A leucine on a loop, with an asparagine beside it and two methionines on the strand that follows, marks the site on this DUF4440 domain-containing protein from Paraburkholderia. The binder was a nanobody, and both chains are numbered sequentially here, without an antibody numbering scheme. All structures and binding effects are model predictions, and experiments might show something different.

Target sequence: MANANTDFQQFFKDREAAGQSFVNGNAGPVTRLIATRVPVTFFGPTGTVEQQAGAIAEVFRKQAAPFRRGDSELETLQVHVDSTSAYWVGIQKARVTIGNLATPMDMNLRVTELFRLEDGAWKLVHRHADPLGPRT

Starting nanobody: QVQLQESGGGLVEAGGSLRLSCLGSGLISGTLAMGWFRQAPGKEREFVASINGLDGKTNYADSVKGRFTISRDNAKNTVYLQMSSLKPEDTAVYYCAGYYWGTPDVWGQGTQVTVSS

Computed backbone of the complex, before any changes:
Amino acid sequence: MANANTDFQQFFKDREAAGQSFVNGNAGPVTRLIATRVPVTFFGPTGTVEQQAGAIAEVFRKQAAPFRRGDSELETLQVHVDSTSAYWVGIQKARVTIGNLATPMDMNLRVTELFRLEDGAWKLVHRHADPLGPRT
Amino acid sequence: QVQLQESGGGLVEAGGSLRLSCLGSGLISGTLAMGWFRQAPGKEREFVASINGLDGKTNYADSVKGRFTISRDNAKNTVYLQMSSLKPEDTAVYYCAGYYWGTPDVWGQGTQVTVSS
């Protein structure tokens, strides 16, 4: 059996790549990571709650749509991997161009994500994201 | 669903000042960005200024740097464009735009600014 920690590390690289696709307007990769079994929850950056995989996928698609191009990276503050569950806490740092605003802007989010191993595949089961506010 | 309403346009002499306001029906603190654009007759709409909804950083077109200031007042749900040292070339219809999470960008109706020489 493959090491669950090793499998999670590869999954998380895919999660990082999905974030890069997202800030370039493509939510497909991140929506494919969403768990299909309940419970699944999403706390969006505007204070909304979604509890169904289809609704969460639609939120991701709508949120990605205005991004014309961008670069994203994940700064890990905490990560923990058990045999069937994992969590990641960190900062999603991005610089994006949206709509007809030609000048890139920073889009930095505080993020907590929970993952579950489902039928041999890691899935995103919870995301809580909100804006990283001004420092000082 | 969100609506933006500009006000404060008018006729002003060159060298003068004017403050435009953009009132939002939704919380401006929940936006990705707010911006001001302008369109003079026969020209394409051009970017003037923006304010990042997350961290408050501002950006300006080169033609207005040092003369215009974008700001926001979250308590009044309003974005401002303070214009100073106005020139006849600043004459245009000024539009407020809002870039929201998960919805199409929203535009106001525009307000006319006319700078006389």

At the start, the nanobody's framework residues Phe37 and Phe47 lay against that leucine, the target's Leu101. From CDR3, Tyr99 covered target Ile98, Gly99 and Leu101 and hydrogen-bonded to Asn100, while Trp101 rested on target Pro45, Thr46, Gln63 and Met107. CDR2 ran along the target strand carrying Met105, Asp106 and Met107.

The first variant carried S50H, and predicted affinity fell sharply. Ser50, in CDR2, had only grazed the target's Leu101, whereas the histidine packed against target Met105. Adding a contact would not by itself account for such a loss, and the cause was unclear. The starting design remained the running best.

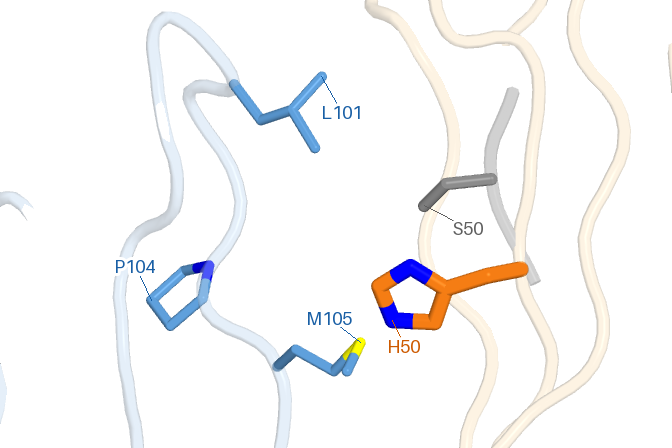
S50H near target Leu101, Pro104 and Met105, with the old side chain in gray, the new one in orange and the target's residues in blue. In every panel, a dashed line is a polar contact in that particular model; the text goes by what most predictions agree on, which may be fewer bonds.

G30S + N52L also had a strongly negative predicted effect and was dropped. Gly30 in CDR1 had brushed the target's Thr46, and Asn52 in CDR2 had lain against target Met105 while hydrogen-bonding to the backbone of Asp106. The variant could not be placed reliably on the target. A leucine side chain cannot make that hydrogen bond, which is a plausible cause, although losing the glycine may have mattered too.

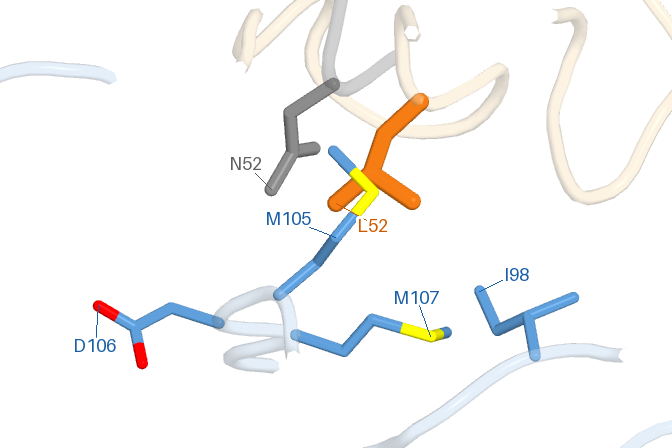
N52L beside target Ile98, Met105, Asp106 and Met107.

With L54M + D105E, predicted affinity rose, and this variant became the running best. In CDR2, Met54 covered the same target residues as the leucine had, Met107 and Pro131, and its unbranched, flexible chain may have fitted that nonpolar patch more comfortably. In CDR3, Asp105 had made no lasting contact, but glutamate, one carbon longer, just reached the target's Gly99 and Asn100. Either substitution, or both, could have supplied the gain.

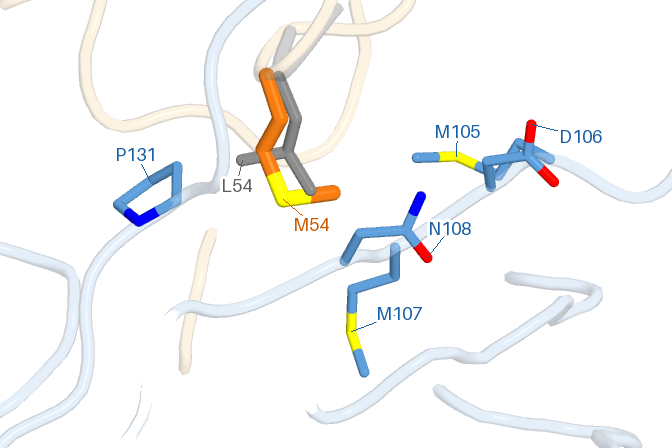
L54M with target Pro131 and the stretch from Met105 to Asn108.

On this new background, S50H left predicted affinity about the same and was not kept. In place of serine's glancing contact with target Leu101, the histidine now packed against Leu101 and Thr103, and the nanobody's Ala33 met target Met105. The ring had found different partners than before, suggesting that its cost depended on how the rest of the nanobody sat.

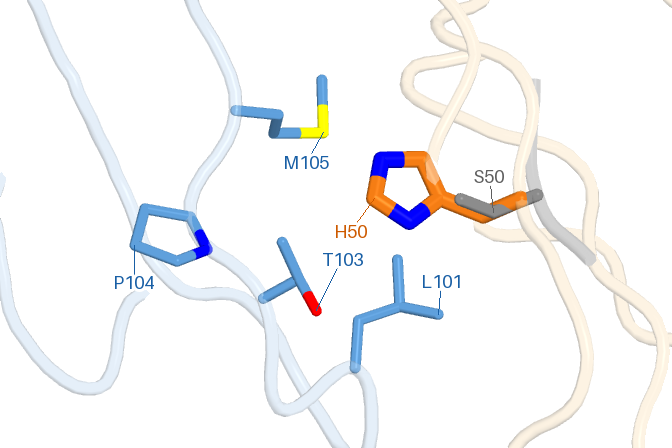
S50H with target Leu101, Thr103, Pro104 and Met105.

The predicted effect of S50W was likewise roughly neutral, so serine stayed. The large indole spread over target Leu101, Pro104 and Met105, and the nanobody's Leu32 also reached Met105. However, Phe47 came away from the target's Leu101, and Tyr99 lost its hydrogen bond to target Asn100. Bulk here seemed to trade existing contacts for new ones.

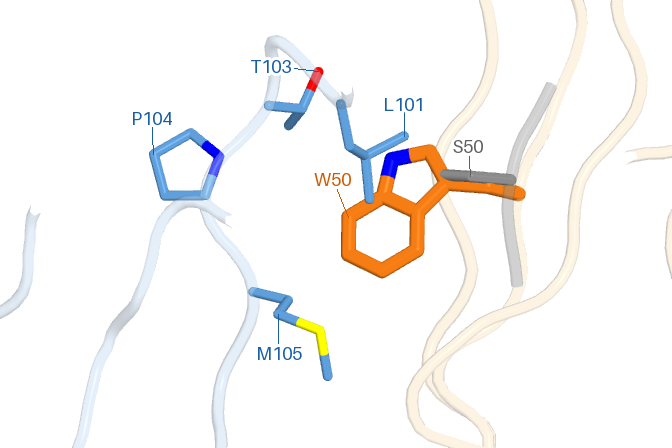
S50W among target Leu101, Thr103, Pro104 and Met105.

S29R was predicted to strengthen binding and joined the running best. Ser29 in CDR1 had no persistent partner, whereas arginine was long enough to lie against the target's Thr46. Elsewhere, Ala33 gained contact with target Met105, and the hydrogen bond from Tyr99 to target Asn100 disappeared. No salt bridge was involved, so the benefit probably came from reach and packing.

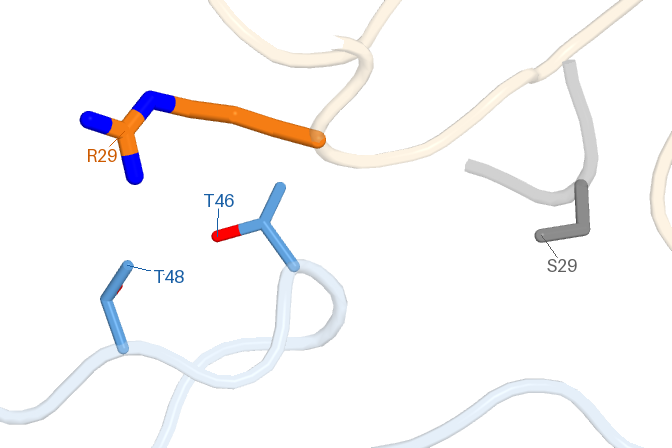
S29R near target Thr46 and Thr48, with the old binder laid onto the new pose.

Predicted affinity was far lower with D55A, which was discarded. Asp55 in CDR2 sat close to the target's Asp106, a pairing of like charges that would normally be unfavorable. Alanine removed it and made no regular contact of its own, but the salt bridge between the nanobody's Lys57 and target Asp106 vanished as well. Asp55 may have helped hold the lysine or its loop in position, which could outweigh the repulsion.

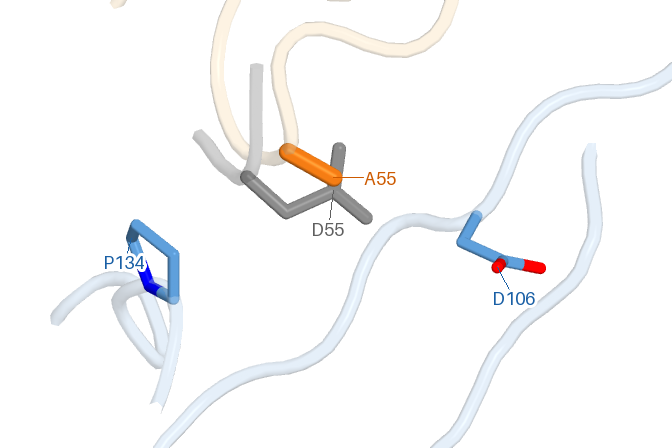
D55A near target Asp106 and Pro134.

Y99L + G102F was expected to hurt badly and was set aside. Leu99 still touched target Ile98 and Leu101, as the tyrosine had. Gly102, also in CDR3, had skimmed the target's helical Lys62 and Gln63, and phenylalanine pressed against both, along with Thr46 and Val59. The nanobody's Glu105 gained packing and a hydrogen bond to the backbone of target Asn100. Yet Leu32, Phe37 and Phe47 lost their respective contacts with target Ile98, Asn100 and Leu101. The interface appeared to have shifted away from its established contacts, though neither substitution could be blamed alone.

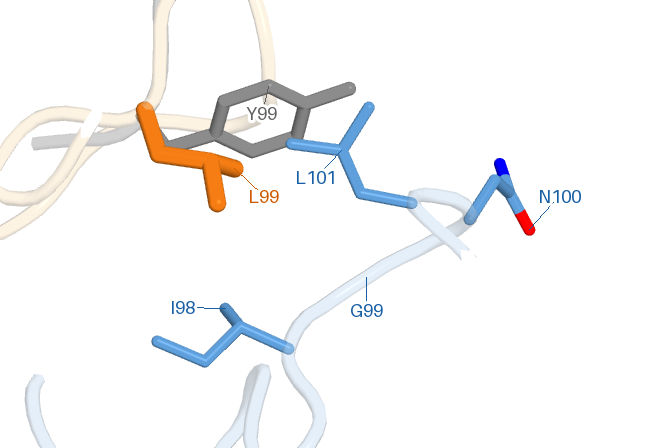
Y99L beside the target segment from Ile98 to Leu101.

M54Y made predicted affinity fall steeply, and the methionine was retained. Tyrosine lay against the same target pair, Met107 and Pro131, and the nanobody's Ser50 even settled more closely on target Leu101. These contacts did not explain the loss. Since leucine and methionine had both been accommodated, a rigid ring with a polar tip may simply have suited the patch poorly.

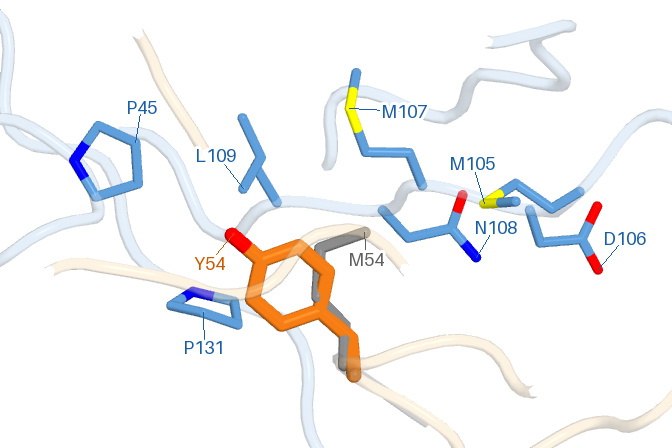
M54Y surrounded by target Pro45, Pro131 and the stretch from Met105 to Leu109.

For Y99R the predicted effect was strongly negative, leaving the running best unchanged. Arginine kept the tyrosine's contacts with target Ile98 and Leu101 and extended to Thr103, hydrogen-bonding to its backbone. Glu105 again bonded to the backbone of target Asn100, but Phe37 lost target Asn100 and Phe47 lost target Leu101. The new hydrogen bonds apparently could not pay for weaker framework packing and a charge among nonpolar side chains.

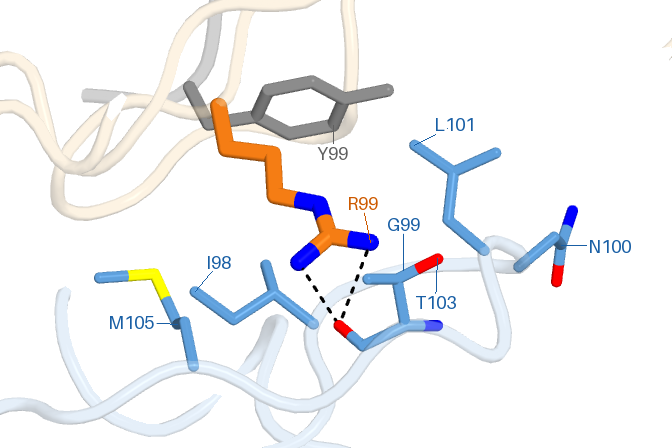
Y99R with target Ile98, Gly99, Asn100, Leu101, Thr103 and Met105.

Y99F gave higher predicted affinity and became the running best. Phenylalanine, which lacks only the tyrosine's hydroxyl, kept target Ile98 and Leu101 and added Asn100. The nanobody's Glu105 packed against Asn100 and bonded to its backbone, and Leu32 reached target Met107. Phe37 let go of Asn100, but Phe47 stayed on the target's Leu101. The hydroxyl had already lost its hydrogen bond when Arg29 came in, so removing it probably cost little and let the ring sit more snugly.

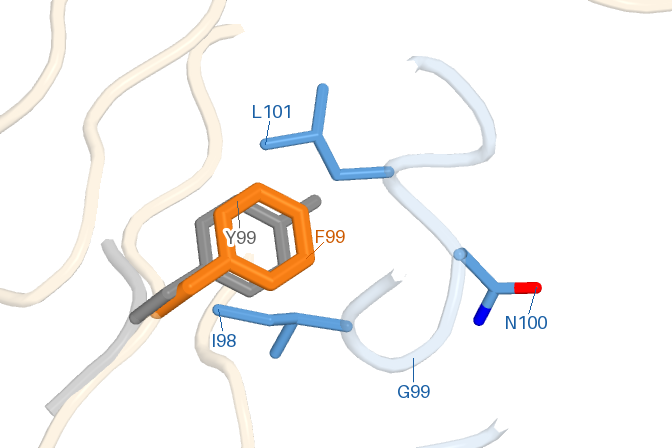
Y99F against target Ile98, Gly99, Asn100 and Leu101.

D55N + F99Y was predicted to weaken binding and was not carried forward. Asn55 removed the like-charge pairing and made only faint contact with target Asp106. The restored tyrosine touched target Ile98 and Leu101 but gave up Asn100. Glu105 lost its packing and backbone bond there, while the framework's Phe37 and Trp107 moved onto that asparagine. Undoing Y99F could have been enough to cause the decline, so the effect of Asn55 remained unresolved.

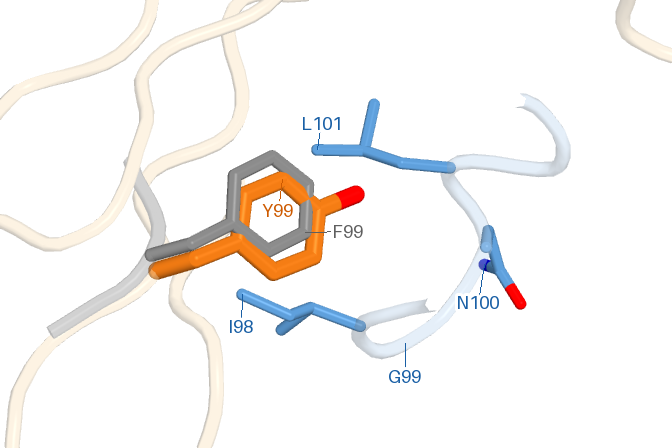
F99Y alongside the target residues from Ile98 to Leu101.

With G102T + E105Y, predicted affinity was much lower, and the variant was dropped. Gly102 had lain lightly against target Lys62 and Gln63, and Glu105 had hydrogen-bonded to both the backbone and side chain of target Asn100. No dependable pose emerged for the variant. Losing the carboxylate could have loosened the hold on Asn100, and a branched threonine could have crowded the helix or strained CDR3, but the two effects could not be separated.

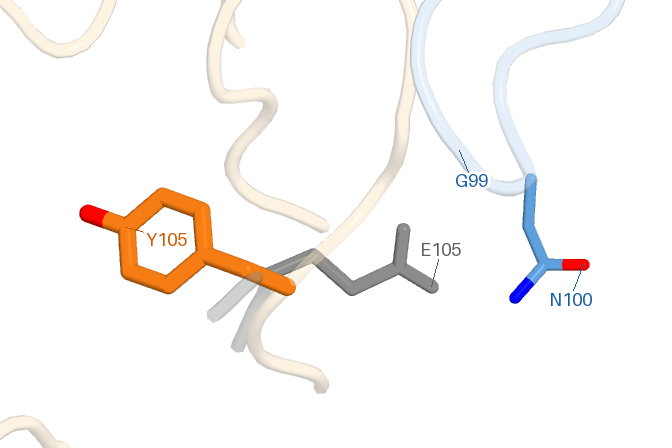
E105Y near target Gly99 and Asn100, with the variant laid onto the earlier design's pose.

F99M was expected to hurt considerably, so phenylalanine stayed. Methionine touched the same target residues, Ile98, Asn100 and Leu101, but in CDR1, Arg29 lost target Thr46 and Leu32 lost target Met107. A flat, rigid ring may brace the surrounding interface in a way that a flexible chain cannot, which would also fit the results with leucine and arginine.

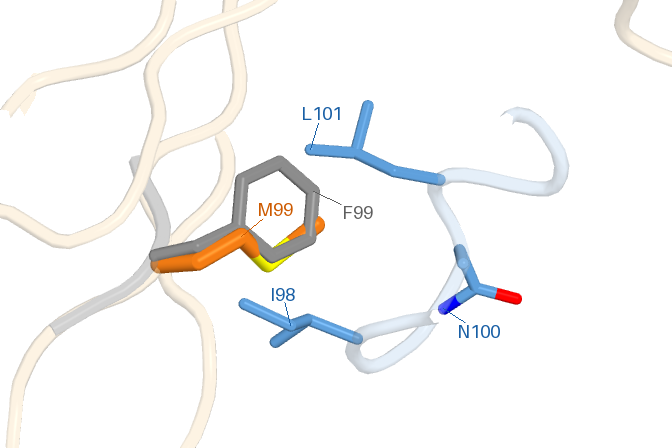
F99M with target Ile98, Asn100 and Leu101.

N52K made predicted affinity fall heavily and was not adopted. Asn52 had rested on target Met105 and bonded to the backbone of Asp106, and with lysine there the binding pose became uncertain. A positive charge near an aspartate did not make up for the change. Together with the earlier variant containing N52L, this suggested that the spot needs a short polar side chain able to meet the strand's backbone.

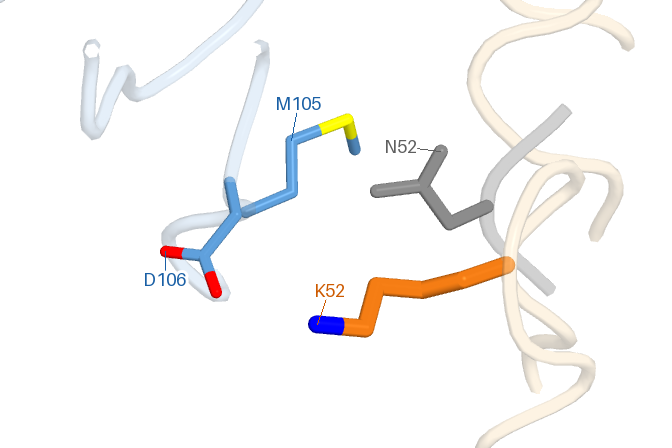
N52K beside target Met105 and Asp106.

The best design overall carried S29R + L54M + Y99F + D105E. Its predicted affinity was far higher than that of the starting nanobody, and its interface was modelled with confidence.

Final nanobody: QVQLQESGGGLVEAGGSLRLSCLGSGLIRGTLAMGWFRQAPGKEREFVASINGMDGKTNYADSVKGRFTISRDNAKNTVYLQMSSLKPEDTAVYYCAGFYWGTPEVWGQGTQVTVSS

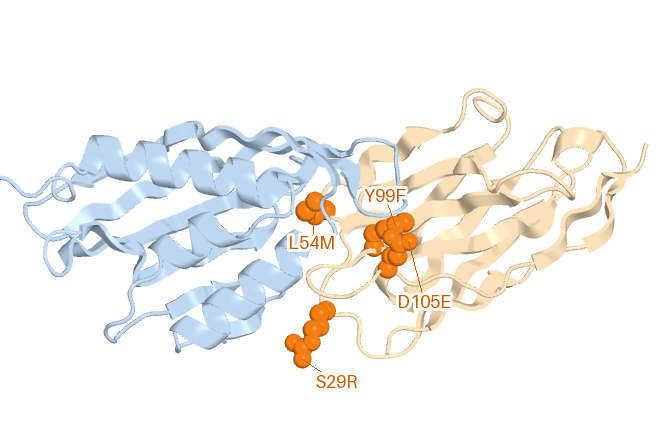
The whole final complex, with the target in pale blue, the binder in pale orange and the side chains that differ from the start as orange spheres.

Taken together, the predictions favored a binder that surrounds the target's Ile98, Asn100 and Leu101 with aromatic rings. Phenylalanine was best at nanobody position 99, with Phe37 and Phe47 on Leu101 and Glu105 hydrogen-bonding to Asn100. Along the target strand, they favored Asn52 for the backbone of Asp106, Lys57 for its charge with Asp55 kept nearby, and a flexible nonpolar side chain such as Met54 over Met107 and Pro131. The target's Thr46 was covered by the nanobody's long Arg29 and by Trp101, which also spanned target Pro45, Gln63, Met107 and Leu109, although that tryptophan was never varied.

The predictions argued against a nonaromatic residue at nanobody position 99, tyrosine at 54, alanine at 55 and replacement of Asn52. Extra bulk at position 50 was neutral at best. Gly30 and Gly102 were changed only in paired variants, all of which fared poorly, so keeping them is the cautious choice. New contacts were generally not expected to help when they displaced the framework from the target's Leu101.